How can a small helical protein hold on to a surface where greasy side chains lie among charged and polar ones? It has to cover the nonpolar patches closely while offering partners to the polar groups it takes away from water. That is the problem posed by this site on an EVE domain-containing protein from Bacteroidota, approached here with an 80-residue minibinder.

Target sequence: MQYWLIKSDPETYGWKEMVRDGKTSWDGIRNYAARLHLRSMKKGDRCLFYQSVKQPEVVGVVEVVKTAYPDPTAKDGDWSAVDVKVVAALPRPVTLADIKAENSLKDMVLVNNTRLSTQPVTEFQFNYILDMSRR

Starting binder sequence: QKKDLSEYSHKEQTELFQKNAEAADLLQEYDELKRKGTDPARRKEIKEKLRGLYRYLRERTNAPMFQELYSMMEEVFNDQ

Predicted complex (target, then binder):
Amino acid sequence: MQYWLIKSDPETYGWKEMVRDGKTSWDGIRNYAARLHLRSMKKGDRCLFYQSVKQPEVVGVVEVVKTAYPDPTAKDGDWSAVDVKVVAALPRPVTLADIKAENSLKDMVLVNNTRLSTQPVTEFQFNYILDMSRR
Amino acid sequence: QKKDLSEYSHKEQTELFQKNAEAADLLQEYDELKRKGTDPARRKEIKEKLRGLYRYLRERTNAPMFQELYSMMEEVFNDQ
């Protein structure tokens, strides 16, 4: 099982909409690094759901249910989407500031590449953030 | 030699992830410059950076998440 972090702009599609829909196409990705990560996802992989504007924070967990396929929103270029479903809301949001304050999380891609909308996390980092959400 | 990704420490895994993202960003810049037909000096510089990243990653992992990256870098190395 692999672990990821995906970023959303809640003014376009946030956790509220994710919970409303239960399952969605994660489309519109237009960066090579993010595309490579999407294409590496497997069914059952778990993603931290991160909202990236105003209050940047991890708010939930989603699961990959359909692996990469051609992004139907792309008019040109070779772009990909995956499908994800809701697993759980975090009991308490974990902010980017909370993450930056943790020495054990300082090496996260999130901390070192703030613009990357789809990124891997280690199992350690994933579980650490879940534990933070329960404190 | 080459380990399964899960056999690396979390710090080592994160370094591999950072190198993957760095290489992918350079590939995107290279493709944009090539499409425009511009800045051959920067394209050459990107090739050299990608060679270093390729050696680093290839020595350490054949994990599936890196395979498309390797193919894309190899395509750049064979360009012109």
């Amino acid at each position: 099982m692999q672990y990821w972090l995906i970023k959303s702009d809640p003014e376009t599609y946030g956790w509220k909409e994710m919970v409303r829909d239960g399952k969605t196409s994660w489309d519109g990705i237009r960066n090579y690094a993010a595309r490579l990560h999407l294409r590496s996802m497997k069914k059952g992989d778990r993603c931290l759901f991160y909202q990236s504007v105003k209050q940047p924070e991890v708010v939930g967990v989603v699961e990959v249910v359909k692996t990469a396929y051609p992004d139907p929103t792309a008019k040109d270029g070779d772009w990909s989407a995956v499908d994800v479903k809701v697993v759980a809301a975090l009991p308490r949001p974990v902010t980017l500031a909370d993450i930056k304050a943790e020495n054990s999380l300082k090496d996260m891609v999130l901390v070192n590449n703030t613009r990357l909308s789809t990124q891997p996390v280690t199992e350690f980092q994933f579980n650490y953030i879940l534990d933070m959400s329960r404190r | 030699q080459k380990k399964d990704l899960s056999e690396y420490s979390h710090k080592e895994q994160t370094e591999l992830f950072q190198k993957n993202a760095e290489a992918a960003d350079l590939l995107q810049e290279y493709d944009e410059l090539k499409r425009k037909g511009t800045d051959p000096a920067r394209r050459k510089e990107i090739k050299e950076k990608l060679r270093g990243l390729y050696r680093y990653l290839r020595e350490r992992t054949n994990a599936p998440m890196f395979q498309e990256l390797y193919s894309m870098m190899e395509e750049v190395f064979n360009d012109q």

The binder meets the target with helices 1 and 3. Each step makes one change to the current lead, the best design so far, and is judged against it. All structures and effects on binding are a prediction model's estimates, presumably sensible but not measured.

Q: What happens with E68D, in the binder's helix 3?

A: The variant is predicted to bind much more weakly. In the starting design, E68 lies against target L36 and forms a salt bridge with target R39. Aspartate keeps the charge but is one carbon shorter, so it may fall short of the arginine. This is only an inference, since the variant cannot be placed reliably on the target. E68 stays.

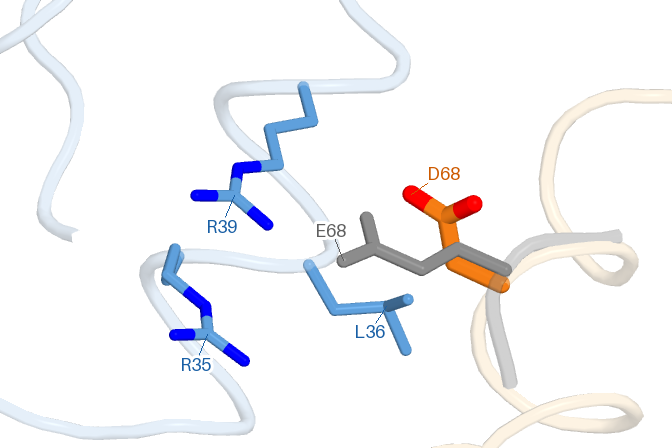
E68D is shown with the old side chain in gray, the new one in orange, and target R35, L36 and R39 in blue. These views use one predicted model apiece and draw its polar contacts as dashes; some don't hold up in repeat predictions, and the text doesn't count them.

Q: How does F17A, in helix 1, fare?

A: Predicted binding is far weaker, and the change is dropped. The ring of F17 rests on target P120 and V121, both nonpolar. The alanine variant yields no trustworthy arrangement of the complex, but a lone methyl group would presumably leave much of that patch uncovered.

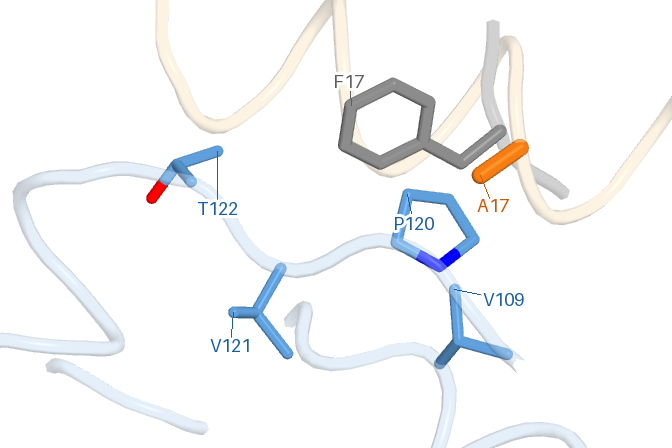
F17A is shown with target V109, P120, V121 and T122.

Q: What does L69I do in helix 3?

A: This design is predicted to bind much more weakly, so leucine remains. Binder L69 touches target L36, while the contacts of isoleucine are unknown because the modelled complex is too uncertain. The two residues match in size and are both greasy, which points to shape. Isoleucine branches next to the backbone and may sit awkwardly in this part of the helix.

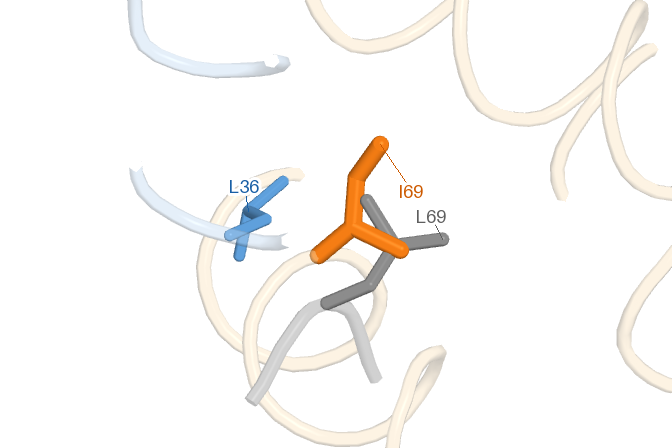
L69I appears beside target L36.

Q: What is the effect of A24M, in helix 1?

A: Much weaker binding is predicted, and alanine is kept. The methyl group of A24 sits against target Y32 and A33. No dependable placement emerges with methionine. The helix probably passes so close to the target here that a longer side chain has nowhere to go.

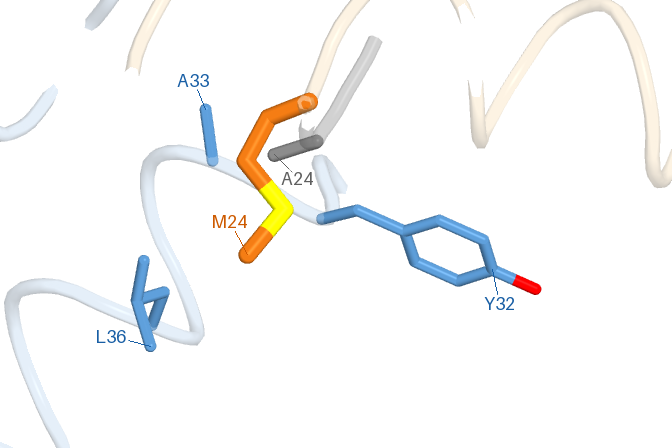
A24M is drawn with target Y32, A33 and L36.

Q: Further along helix 1, what comes of Q28W?

A: The variant is predicted to bind more weakly and is set aside. Q28 hydrogen bonds to target N31 and to the backbone of target R30 and Y32, and also leans on Y32. Its amide can both donate and accept hydrogen bonds, a role the bulky tryptophan ring is unlikely to fill. How the variant would sit on the target is unresolved.

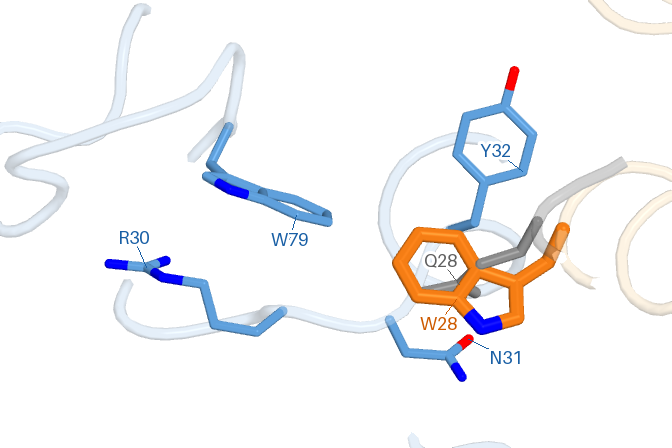
Q28W is shown near target R30, N31, Y32 and W79.

Q: How does the design respond to M65Q, in helix 3?

A: It is predicted to bind more weakly, so methionine stays. M65 nestles against target W4 and P120, and its backbone hydrogen bonds to target S40. Glutamine has a similar length but a polar tip, which plausibly suits those nonpolar rings less well. There is no reliable structure of the variant to confirm this.

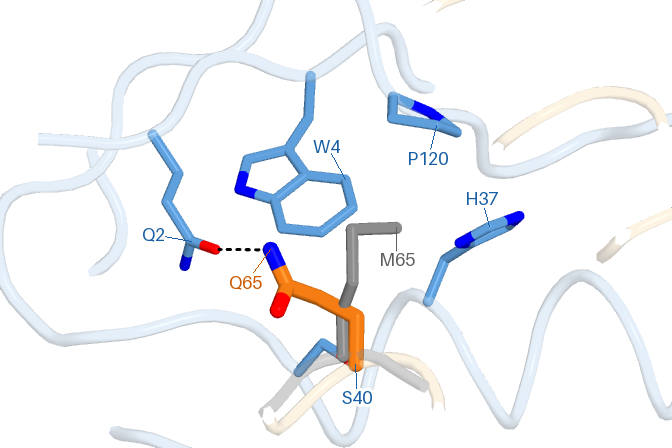
M65Q is drawn among target Q2, W4, H37, S40 and P120.

Q: What follows from T14S, in helix 1?

A: The variant is predicted to bind much more tightly and becomes the current lead. T14 touches target D107 and M108 and hydrogen bonds to target Q125. Serine keeps the D107 contact and the hydrogen bond but lets go of M108. One turn away, binder Q18 gains contact with target V109 and N112. Removing the methyl group may let the helix settle better while the hydroxyl goes on doing its job.

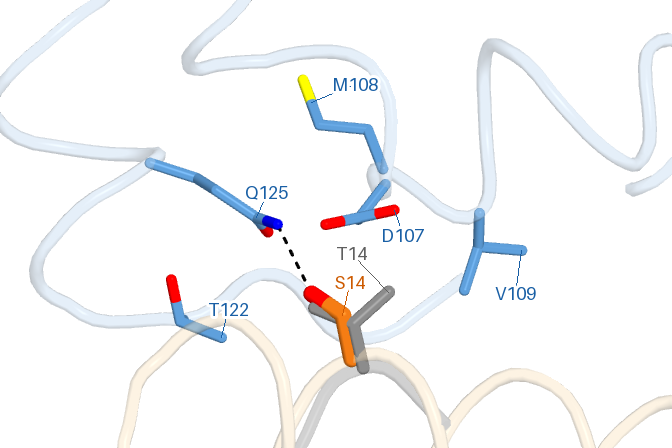
T14S appears with target D107, M108, V109, T122 and Q125.

Q: With S14 in place, what does A24F do?

A: Binding is predicted to be far weaker, and the change is discarded. In the current lead, A24 rests on target A33. The phenylalanine variant has no well-defined position on the target. A rigid ring and a flexible methionine both fare badly here, which suggests that space is the limit.

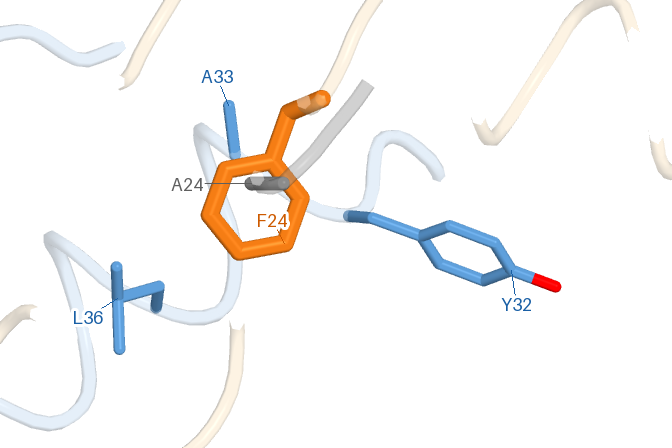
A24F is shown with target Y32, A33 and L36.

Q: What about Q13K, in helix 1?

A: Predicted binding is about the same, and the current lead keeps glutamine. Q13 lies against target T122, whereas lysine only grazes it. Loosening this contact and adding a positive charge has little net effect, so the position seems to contribute modestly.

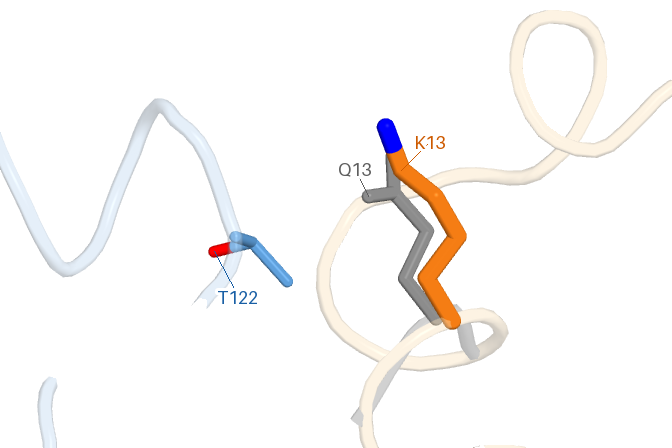
Q13K is drawn beside target T122.

Q: How does Q28F turn out?

A: This variant is predicted to bind much more weakly, and Q28 is retained. In the current lead, the glutamine hydrogen bonds to target N31 and the backbone of target Y32, and presses against that tyrosine. The phenylalanine complex is too uncertain to read, but its ring cannot supply those bonds. Together with the tryptophan result, this suggests that the spot needs a slim polar partner.

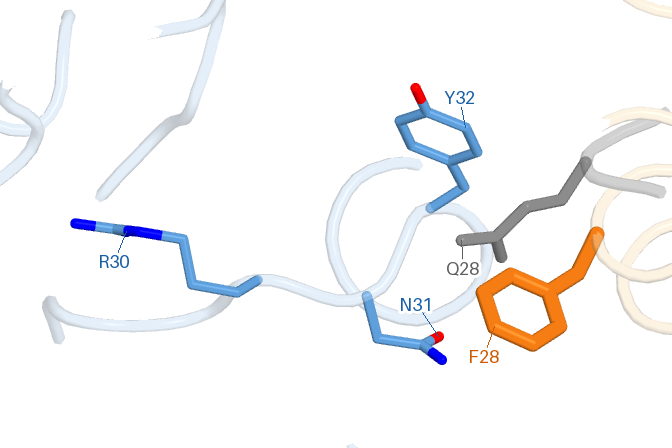
Q28F appears with target R30, N31 and Y32.

Q: Near the start of helix 1, what does H10S bring?

A: Much tighter binding is predicted, and S10 joins S14 in the current lead. H10 contacts target T122 and F124. Serine still touches both and adds a hydrogen bond to T122, although binder Q18 loses its contact with target V109. A small hydroxyl-bearing side chain seems to pair with the threonine more easily than the larger histidine ring does.

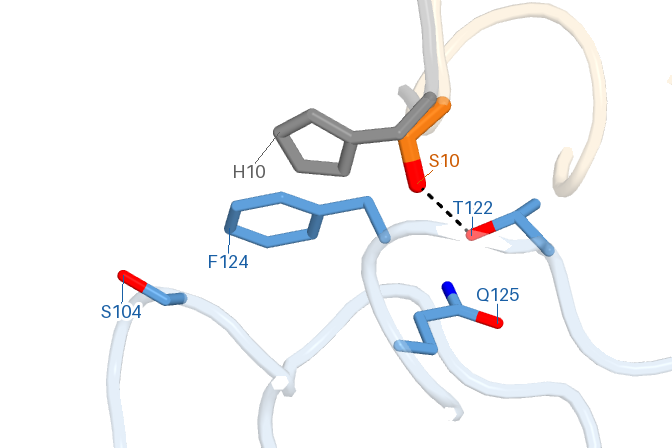
H10S is shown with target S104, T122, F124 and Q125.

Q: What is the result of N20Q, midway along helix 1?

A: The variant is predicted to bind about as well as the current lead and is not adopted. N20 hydrogen bonds to target H37, while the longer glutamine simply rests against it. The new packing may offset the lost bond, or the bond may be worth little in competition with water.

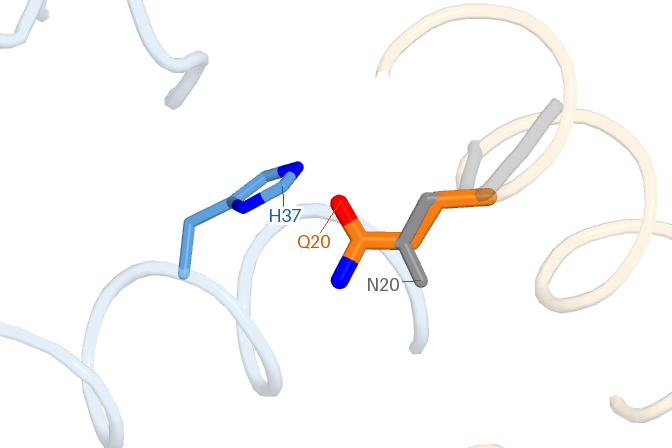
N20Q is drawn next to target H37.

Q: At the far end of helix 1, how does D31F fare?

A: Predicted binding is essentially unchanged, so D31 stays. Aspartate both touches and hydrogen bonds to target Y32, and phenylalanine keeps only the packing. Elsewhere, binder F17 gains contact with target V121 and T122, and binder A21 with target V109. Meanwhile binder S10 loses its bond and contact with target T122, and binder K11 leaves target D107. These gains and losses may roughly cancel.

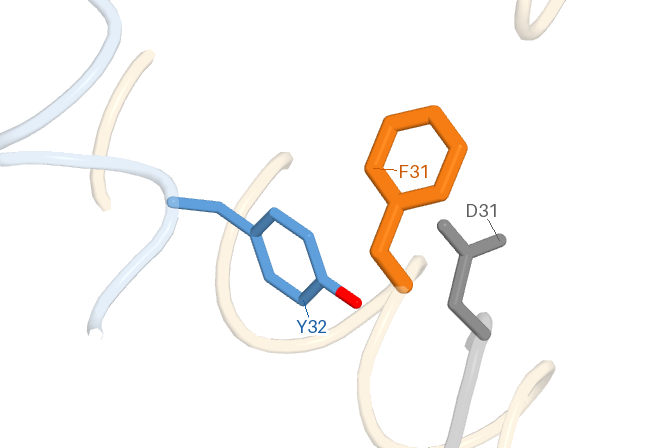
D31F appears beside target Y32.

Q: What happens with F17M?

A: The design is predicted to bind far more weakly, and phenylalanine is kept. In the current lead, F17 covers target V109 and P120. Methionine keeps P120 but trades V109 for target V121 and T122. Binder S10 stops packing against T122, and target D107 loses both its contact with binder K11 and its backbone hydrogen bond with binder S14. New contacts from binder M65 to target Q2 and from binder E68 to target R39 apparently do not compensate. Since alanine also fares badly, the broad, rigid ring may be what seats this stretch of helix.

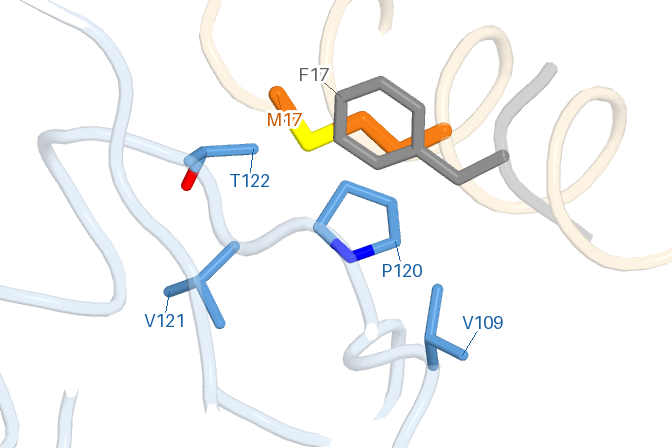
F17M is shown with target V109, P120, V121 and T122.

Q: What does A21I do in the middle of helix 1?

A: The variant is predicted to bind more tightly and takes over as the current lead. A21 only brushes target A33, N113 and L116, whereas isoleucine fits against target H37, V109 and L116. The backbone of binder M65 also regains its hydrogen bond to target S40. Binder K11 and Q18 lose their links to target D107, and Q18 leaves target N112. Filling a largely nonpolar gap probably outweighs those losses.

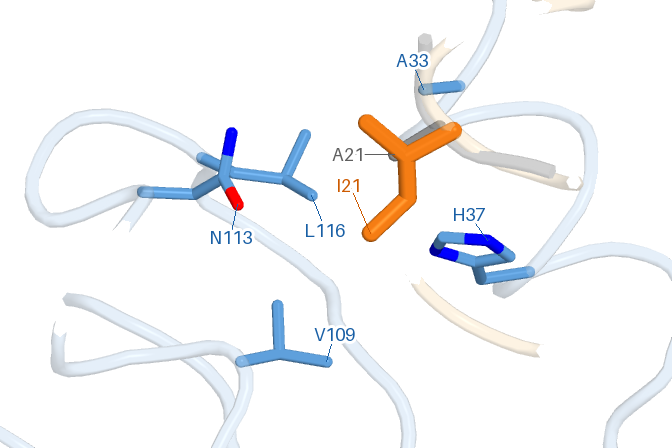
A21I is drawn among target A33, H37, V109, N113 and L116.

Q: Back in helix 3, what comes of L69A?

A: Little difference in binding is predicted, and the current lead keeps leucine. L69 lies against target L36, which alanine hardly reaches. Binder K11, A24 and M65 gain packing with target D107, Y32 and S40, respectively. The hydrogen bonds from binder N20 to target H37 and from M65 to S40 disappear, as does the contact of binder E68 with L36. Leucine's bulk thus looks dispensable. The earlier isoleucine result may reflect an ill-fitting branch, though that change is made in a different lead.

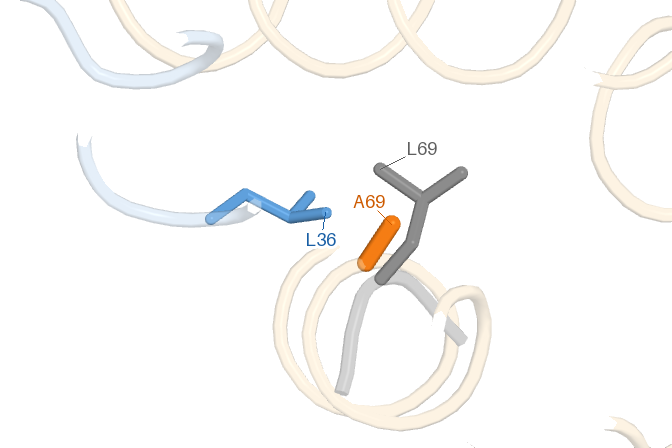
L69A appears next to target L36.

Q: What is the effect of E68Y?

A: Weaker binding is predicted, so glutamate remains. Both side chains lie against target L36 and R39, but tyrosine cannot form the salt bridge with R39. Binder P64 gains contact with target K42, while binder Q28 loses its hydrogen bonds to target N31 and Y32, and binder M72 parts from Y32. Read alongside E68D, this suggests that the position needs negative charge and sufficient reach together.

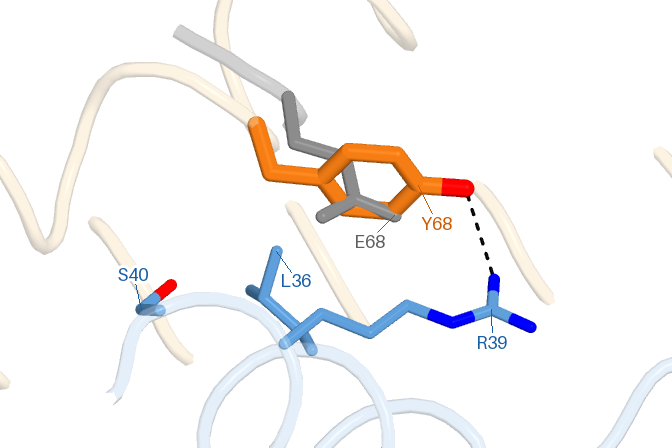
E68Y is shown with target L36, R39 and S40.

The best design overall carries H10S, T14S and A21I. It is predicted to bind much more tightly than the starting design, and its interface is modelled with confidence.

Final binder sequence: QKKDLSEYSSKEQSELFQKNIEAADLLQEYDELKRKGTDPARRKEIKEKLRGLYRYLRERTNAPMFQELYSMMEEVFNDQ

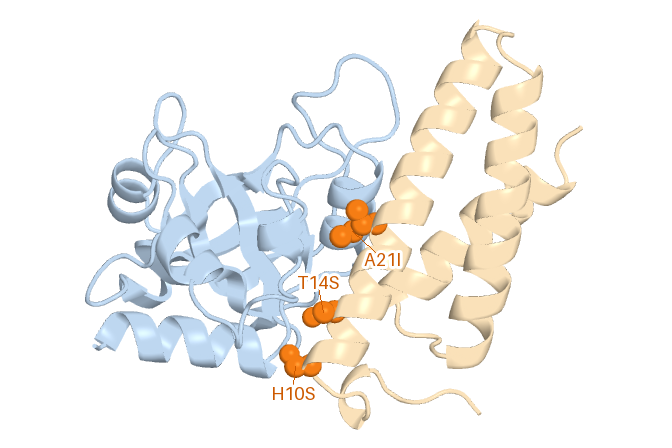
The final complex is shown with the target in pale blue, the binder in pale orange, and the side chains changed by H10S, T14S and A21I as orange spheres.

For this target, the predictions favor a helix 1 with a nonpolar center and polar flanks. At the center, binder position 17 is best served by a phenylalanine ring over target V109 and P120, and position 21 by a nonpolar side chain such as isoleucine that reaches target H37, V109 and L116. Position 24, close against target A33, is best kept small. On one flank, serines at binder positions 10 and 14 offer compact hydrogen bonding to target T122, Q125 and the D107 backbone. On the other, glutamine at 28 pairs with target N31 and the Y32 backbone.

In helix 3, the predictions favor methionine at 65 against target W4 and P120, and glutamate at 68 to reach target R39. Binder positions 13, 20 and 31 each tolerate the one alternative tried, and 69 tolerates alanine. The changes they warn against are removing the ring at 17, adding bulk at 24, placing aromatics at 28, making 65 polar, shortening or neutralizing the acid at 68, and putting isoleucine at 69.